The target was a tRNA-binding protein from Exiguobacterium.

Target sequence: MKPVVFLDLFNALDLRVGTILSISDYADGMVQLELQFDGFTRRFSLAWESLRPDVHELLGKQAIAVLNIPGHIPEESGRLLEIGRAEQWMPILVVPEHPIPEGARVE

Starting nanobody (VHH) binder, numbered sequentially along the chain: QLQLVESGGGLVQAGGSMRLSCAASGSIEYYVMGWHRQAPGKQRELVAAIFLDATKYDDSVKGRFTISRDNTKNTVYLQMNSLKVEDTAVYYCARINSDGDSAKYYWGQGTQVTVSS

Backbone model:
Amino acid sequence: MKPVVFLDLFNALDLRVGTILSISDYADGMVQLELQFDGFTRRFSLAWESLRPDVHELLGKQAIAVLNIPGHIPEESGRLLEIGRAEQWMPILVVPEHPIPEGARVE
Amino acid sequence: QLQLVESGGGLVQAGGSMRLSCAASGSIEYYVMGWHRQAPGKQRELVAAIFLDATKYDDSVKGRFTISRDNTKNTVYLQMNSLKVEDTAVYYCARINSDGDSAKYYWGQGTQVTVSS
């Protein structure tokens, strides 16, 4: 279990729901997603190796982003929340329980 | 140490069918499992992949091959129908783990499939 942190650390993260607008291969081994937020879009590179057979089924679905941290590549900022990397599983996205207006804050 | 053992290959006439099996020494459920093939003088290429209930096929085998799995037996299958001479290759089973920001492949030793005219 990780050590206890102050709530101010969590509150410093800019966590938002985005809607997946497009999905493309970016580089060997990477997939690039473009997500819509309230008034802007953001690109996120994911190291899925282009191997997920279901990646294109994500189009139009929502995901949760941390917008104010470094991205996977230097020209990007932010990352999508994922489940499975600690278990060495193929990662999947964290999604809102119900569809929600894009740009909605996560707290 | 994960081991993948392919079986079921052999010689078959064109138009025939064959079923490959891949027994894993560990869990397959939350990984991408795949079948790849390598013909003489060519690079290894993806044939089919499965993740949870989703599947993907190379265009050359679509409609003829079916990938499936049995998580309780840690086994992946490839049903190959309407075989063609160009399907002749060594077929490899793969399990794909995430490894930080990359992937790590575990490969079986392969099973030869030879399709005669």
């Amino acid at each position: 279990m990780k050590p206890v942190v102050f709530l101010d650390l969590f509150n410093a993260l800019d966590l938002r729901v985005g809607t997946i607008l497009s999905i493309s291969d970016y580089a060997d081994g990477m997939v690039q997603l473009e997500l819509q937020f309230d008034g802007f879009t953001r690109r996120f590179s994911l190291a899925w190796e282009s191997l997920r057979p279901d990646v294109h089924e994500l189009l139009g679905k929502q995901a949760i982003a941390v917008l104010n941290i470094p991205g996977h590549i230097p020209e990007e900022s932010g990352r999508l929340l994922e489940i499975g990397r600690a278990e060495q599983w193929m990662p999947i996205l964290v999604v809102p329980e119900h569809p929600i207006p894009e740009g909605a804050r996560v707290e | 140490q994960l081991q993948l053992v392919e079986s079921g290959g052999g010689l078959v006439q064109a138009g025939g069918s064959m079923r490959l099996s891949c027994a894993a020494s560990g869990s397959i459920e939350y990984y991408v499992m795949g079948w790849h093939r390598q013909a003489p003088g060519k690079q290894r290429e993806l044939v089919a992949a499965i993740f949870l209930d989703a599947t993907k096929y190379d265009d050359s085998v679509k409609g003829r091959f079916t990938i499936s799995r049995d998580n309780t037996k840690n086994t992946v299958y490839l049903q190959m129908n309407s075989l063609k001479v160009e399907d002749t290759a060594v077929y490899y089973c793969a399990r794909i783990n995430s490894d930080g920001d990359s992937a790590k492949y575990y490969w079986g030793q392969g099973t030869q499939v030879t399709v005669s005219s």

All structures and binding effects described here were computed predictions, and none was measured.

## Mutant 1: K56P

The mutation K56P, in the binder's CDR2, was predicted to bind worse than the starting design, which remained the parent sequence. Proline rested against target P53, as lysine had. In CDR3, however, binder S98 lost target P91, and binder D101 exchanged its hydrogen bond to target H72 for contact with target A47. Proline's restricted backbone may have altered how the loops sat, but the local contact did not explain the result.

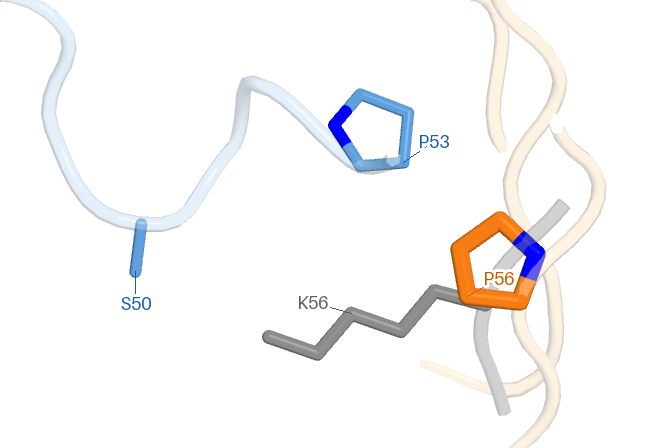
Binder mutation K56P, with the old side chain in gray, the new one in orange, and target S50 and P53 in blue. These views use one predicted model apiece and draw its polar contacts as dashes; a bond that most other predictions lack is treated as absent in the text.

## Mutant 2: V32Y

With V32Y in CDR1, the modelled interface deteriorated sharply. Valine had lain against target M90, and tyrosine reached target P53 as well, but the binder shifted position. Binder F51 lost target P53 and binder I96 lost target L51, although binder D101 gained a salt bridge to target R85. The ring was probably too large to fit without displacing its neighbours.

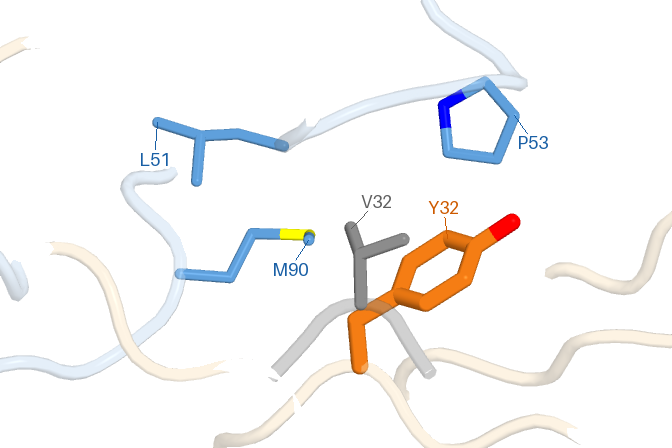
Binder mutation V32Y with target L51, P53 and M90.

## Mutant 3: S98L

The predicted effect of S98L, in CDR3, was neutral, and the mutation was not kept. Serine had made hydrogen bonds with the backbone of target Q88 and W89 and had touched target P91. Leucine gave up those bonds and settled against target A47, W48 and P91. The added nonpolar contact appeared to offset the lost polar interactions.

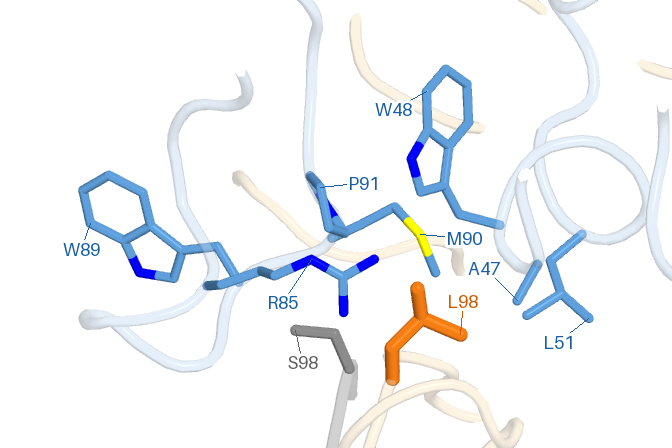
Binder mutation S98L among target residues including A47, W48, W89 and P91.

## Mutant 4: S98G

Removing the same side chain through S98G gave a mutant that ranked far lower than the parent sequence. The binder could not be placed reliably on the target, so its contacts could not be compared. Glycine offers no side chain to set against target P91 and makes a loop more flexible, either of which might have unsettled CDR3.

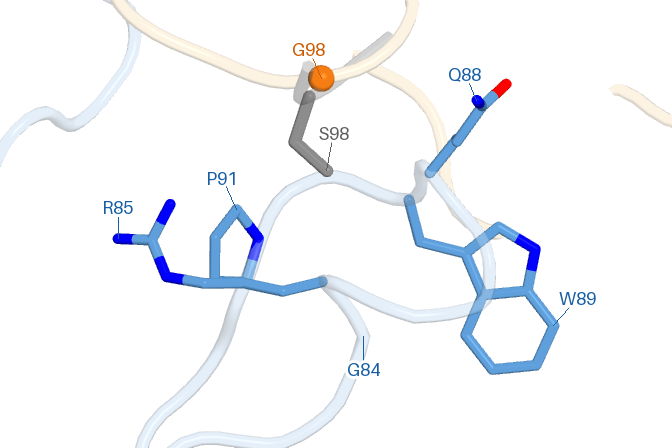
Binder mutation S98G with target G84, R85, Q88, W89 and P91.

## Mutant 5: L52F

The CDR2 mutation L52F improved the modelled interface, and this mutant became the parent sequence. Leucine had made no consistent contact with the target, whereas phenylalanine grazed target I92. The adjacent binder residue F51 gained contact with target D54, while binder D101 lost its hydrogen bond to target H72. So light a touch hardly explained the gain; the ring may also have helped to position CDR2.

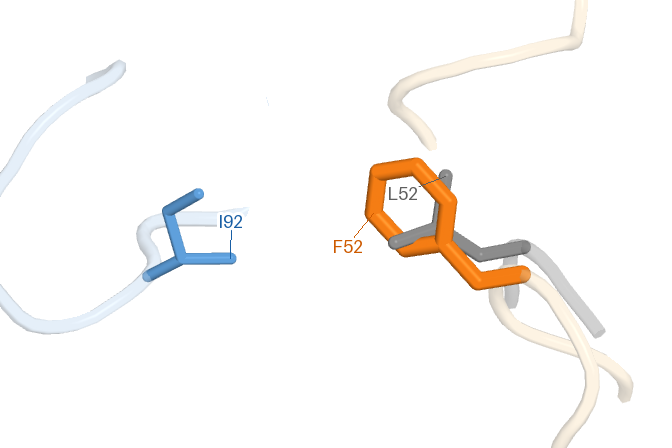
Binder mutation L52F beside target I92.

## Mutant 6: Y30V

Introduced into CDR1 of the new parent sequence, Y30V had a negative predicted effect. Like tyrosine, valine lay against target W89 and formed a main-chain hydrogen bond with target M90, so no lost contact accounted for the decline. One plausible reading was that a broad aromatic ring covered the tryptophan better than a short, branched side chain.

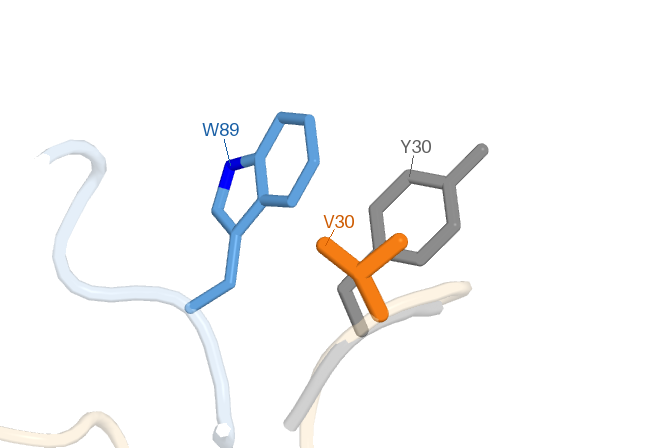
Binder mutation Y30V next to target W89.

## Mutant 7: S98D

The CDR3 mutant S98D ranked level with the parent sequence and was not carried forward. Aspartate lost serine's hydrogen bonds to target Q88 and W89, but kept target P91, reached target A47 and formed a salt bridge with target R85. Binder N97 picked up interactions with target Q88 and W89, while binder G100 lost its hydrogen bond to target R85. The loop seemed to have traded one set of interactions for another of similar value.

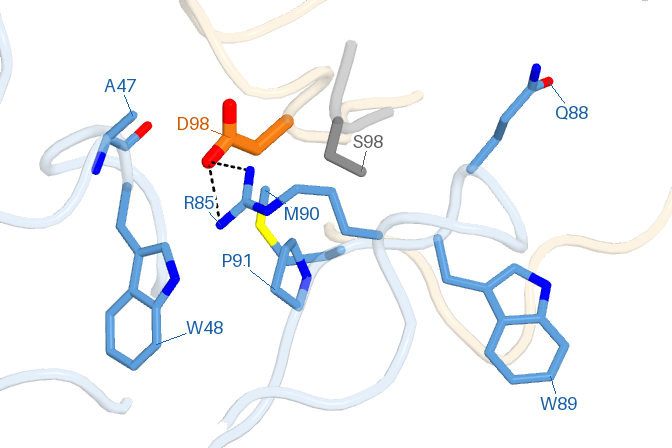
Binder mutation S98D among target residues including A47, R85, Q88 and P91.

## Mutant 8: S98R

With the opposite charge at this position, S98R was predicted to bind much worse. Arginine kept the main-chain hydrogen bond with target Q88 and formed a salt bridge with target E82, but it also lay close to the positively charged target R85. Elsewhere, binder I96 lost target L51 and M90, and binder F51 lost target I92. Charge repulsion and the length of arginine probably disturbed hydrophobic packing that mattered more than the new ion pairing.

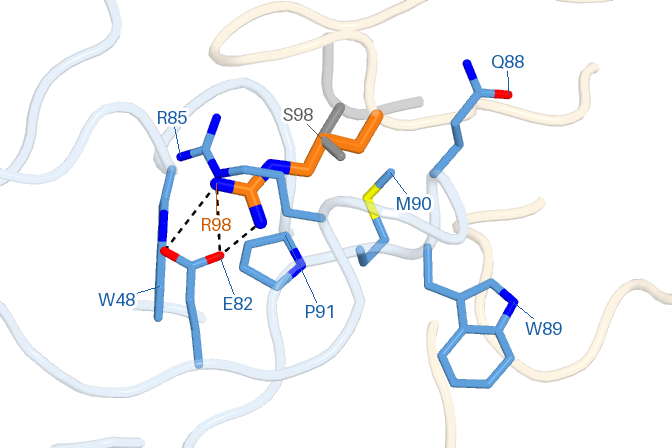
Binder mutation S98R among target residues including E82, R85, Q88 and P91.

## Mutant 9: V32Q

The predicted effect of V32Q in CDR1 was strongly negative. In the current parent sequence, valine touched target R52, P53 and M90, of which glutamine retained only R52. Binder I96 and Y105 also both lost target L51. A longer, polar side chain appeared to be a poor substitute for a compact hydrophobic one beside the target's proline and methionine.

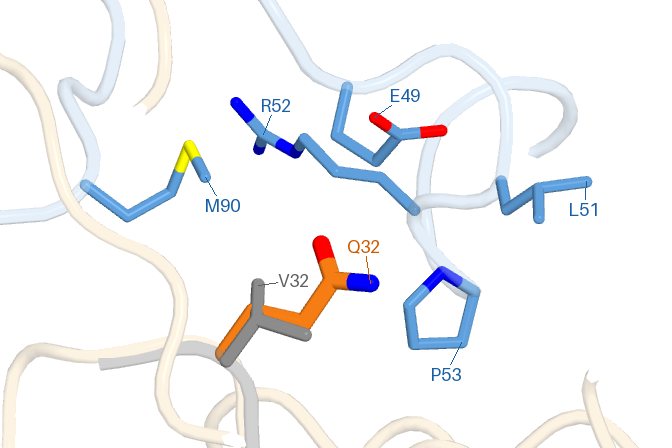
Binder mutation V32Q with target E49, L51, R52, P53 and M90.

## Mutant 10: S98G

S98G was tested again, now alongside L52F, and ranked lower than the parent sequence. This time the binder could be placed. Glycine kept the main-chain hydrogen bond with target Q88 but lost serine's interactions with target W89 and P91. Binder D99 paired with target R85 while also approaching the like-charged target E82, and binder I96 lost target M90. This rearrangement suggested that a side chain at binder position 98 helped to hold the loop in place.

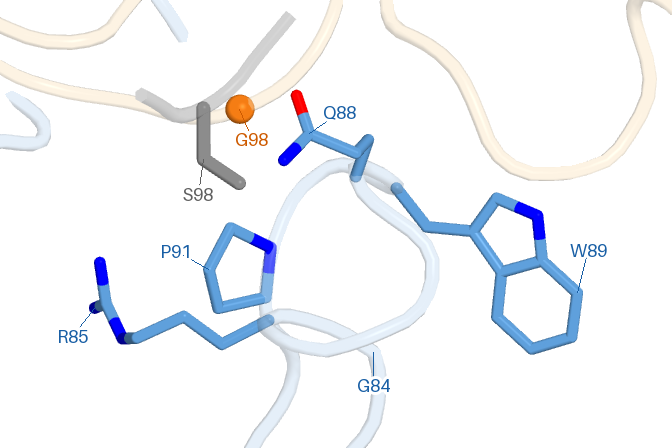
Binder mutation S98G, in the L52F background, with target G84, R85, Q88, W89 and P91.

## Mutant 11: F51K

After F51K in CDR2, the modelled interface deteriorated severely. Phenylalanine had spanned target R52, P53, D54, M90 and I92. Lysine formed a salt bridge with target D54, but lost target I92 and brought its positive charge near target R52. Binder V32, A54 and S98 also lost contacts. A flexible, charged chain apparently could not replace a ring that bridged separate stretches of the target.

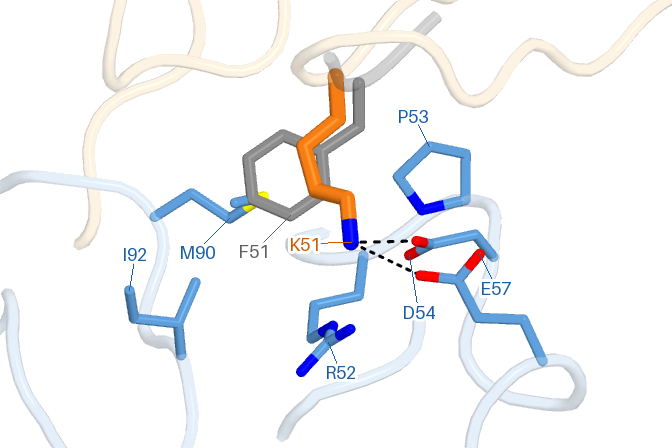
Binder mutation F51K with target R52, P53, D54, E57, M90 and I92.

## Mutant 12: A54V

A54V, which enlarged a small CDR2 side chain, was predicted to bind worse. Valine preserved alanine's contacts with target P53 and D54 and extended to target E57. The contacts gave no clear cause, although branched nonpolar bulk may have been awkward to accommodate next to these acidic target residues.

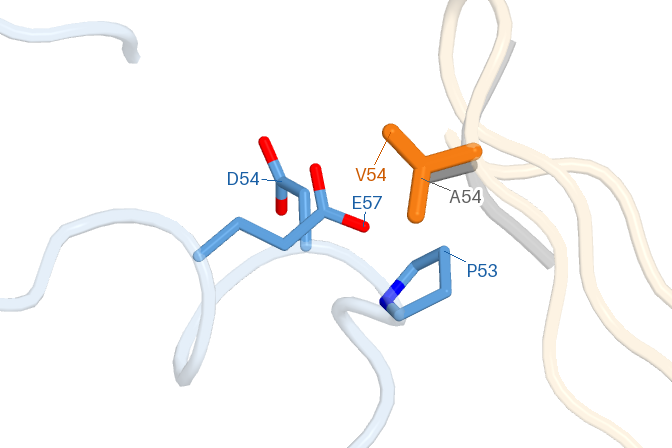
Binder mutation A54V facing target P53, D54 and E57.

## Mutant 13: A103K

The CDR3 mutation A103K was predicted to leave binding essentially unchanged and was not retained. Alanine had touched only target E49. Lysine also lay along target W48 and donated a hydrogen bond to its backbone, and binder D101 gained a salt bridge with target R85. The cost of ordering and partly desolvating a lysine may have cancelled these additions.

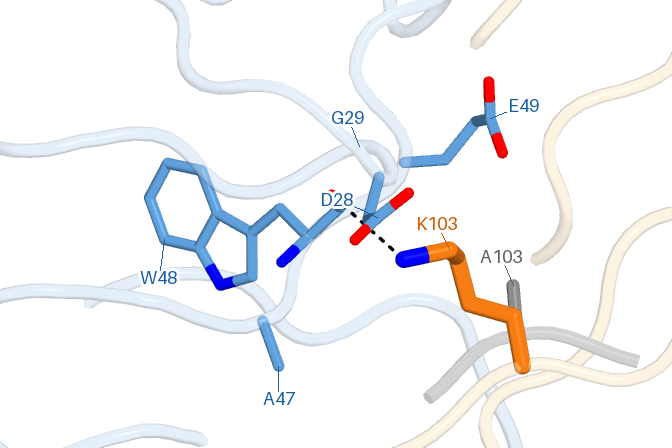
Binder mutation A103K with target D28, G29, A47, W48 and E49.

## Mutant 14: A103R

A103R ranked neither higher nor lower than the parent sequence, so alanine stayed. Where alanine had simply touched target E49, arginine formed a salt bridge with it, contacted target G29 and A47, and hydrogen-bonded to the backbone of target D28. These gains brought no predicted benefit, possibly because polar interactions here had to compete with water.

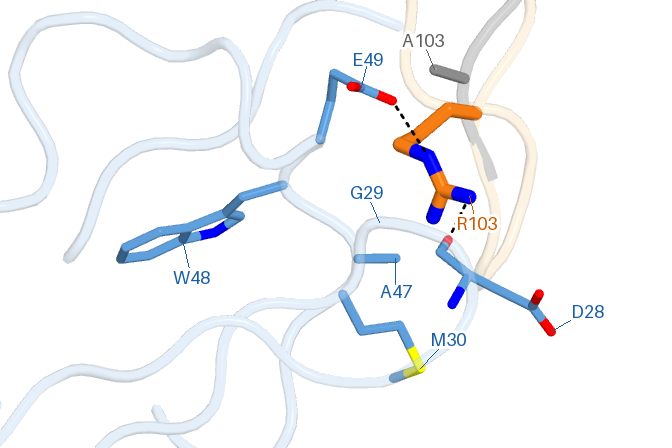
Binder mutation A103R among target residues including D28, G29, A47 and E49.

## Mutant 15: A54G

In CDR2, A54G had a neutral predicted effect and was not adopted. Glycine made no lasting contact in place of alanine's with target P53 and D54. Binder I96 lost target L51 and M90, and binder V32 lost target R52, while binder A103 gained target L51. Taken with A54V, the result suggested that staying small mattered more here than the contacts of the methyl group.

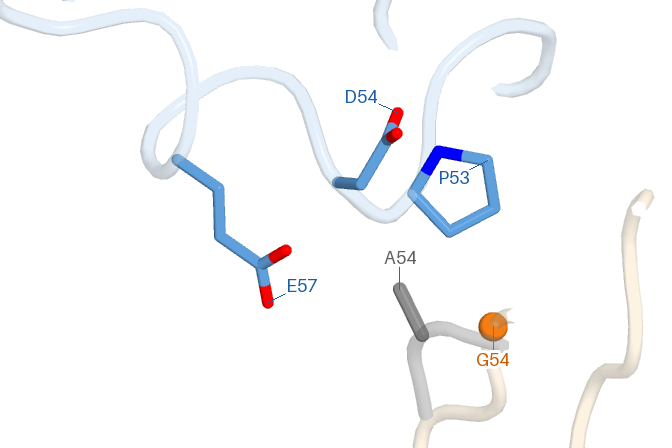
Binder mutation A54G with target P53, D54 and E57.

## Mutant 16: V32P

The CDR1 mutant V32P ranked lower than the parent sequence. Proline held on to target M90 but lost valine's contacts with target R52 and P53, while binder H36 came against target L51. Being compact and nonpolar may have made proline less damaging than tyrosine or glutamine, although it did not reproduce the fit of valine.

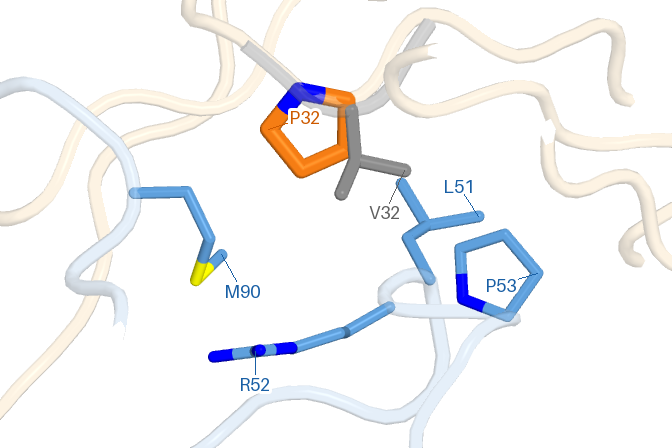
Binder mutation V32P with target L51, R52, P53 and M90.

## Mutant 17: N97Y

The CDR3 mutant N97Y was predicted to bind better and became the parent sequence. Asparagine had only brushed target Q88, whereas tyrosine lay across target Q88, W89 and M90. Binder Y31 also gained contact with target Q88 and a hydrogen bond to its backbone. Binder S98 released its hydrogen bonds to target Q88 and W89 and bonded to the backbone of target A47 instead. The ring probably covered an underused part of the target loop, with the surrounding binder residues adjusting to it.

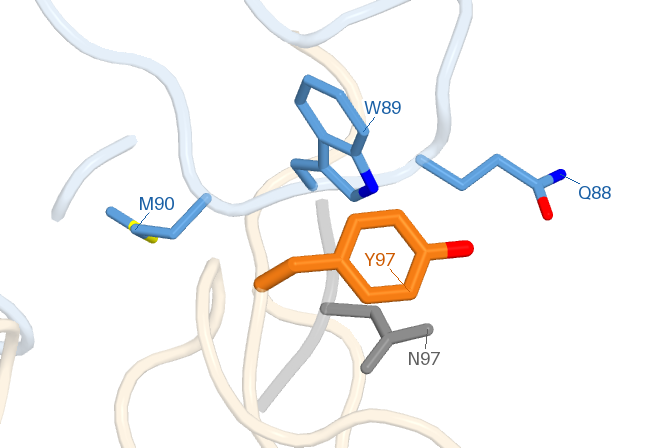
Binder mutation N97Y with target Q88, W89 and M90.

## Mutant 18: F51I

Made in CDR2 of the L52F/N97Y parent sequence, F51I had a strongly negative predicted effect. Phenylalanine had contacted target R52, P53, M90 and I92, but no dependable bound arrangement emerged with isoleucine. Together with F51K, this implied that the site favoured the size and flat shape of the ring, and that hydrophobicity alone was insufficient.

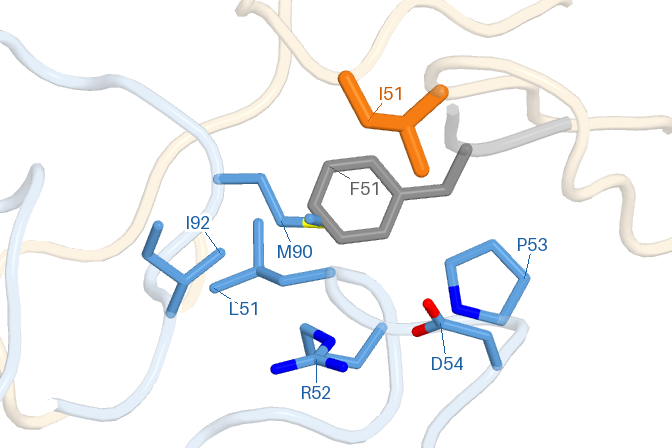
Binder mutation F51I among target residues including R52, P53, M90 and I92.

## Final design and target preferences

The best design overall was L52F/N97Y, which ranked higher than the starting nanobody and had a confidently modelled interface.

Final binder sequence: QLQLVESGGGLVQAGGSMRLSCAASGSIEYYVMGWHRQAPGKQRELVAAIFFDATKYDDSVKGRFTISRDNTKNTVYLQMNSLKVEDTAVYYCARIYSDGDSAKYYWGQGTQVTVSS

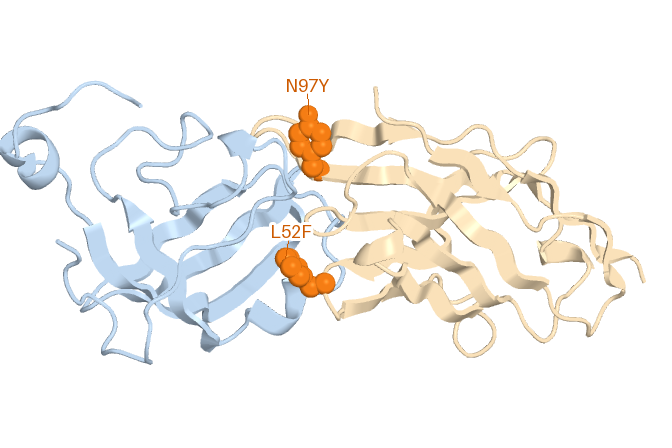
The whole final complex, with the target in pale blue, the binder in pale orange, and the side chains introduced by L52F/N97Y as orange spheres.

The predictions favoured a binder that covered two target stretches, L51 to D54 and Q88 to I92, with aromatic and compact hydrophobic side chains. Binder F51 and V32 bridged these stretches, and every replacement tried at either position ranked lower, leaving phenylalanine preferred at 51 and valine at 32. Binder Y30, Y31 and Y97 gathered around target W89, supported by hydrogen bonds to the backbone of target Q88 and M90. Tyrosine ranked above valine at binder position 30 and above asparagine at 97, and phenylalanine ranked above leucine at 52. Binder Y31 was never varied, nor was binder I96, which rested on target L51, so their importance remained untested.

Elsewhere on the binder, the predictions favoured a small residue at 54 and lysine over proline at 56. Before N97Y was introduced, position 98 accepted serine, leucine or aspartate but not glycine or arginine, and position 103 accepted alanine, lysine or arginine about equally. The changes to avoid, by these predictions, were loss of the ring at 30 or 51, a bulky or polar side chain or a proline at 32, and positive charge close to target R52 or R85. No mutant that added a salt bridge ranked higher, whereas both predicted gains came from adding an aromatic ring where the binder had made little or no contact.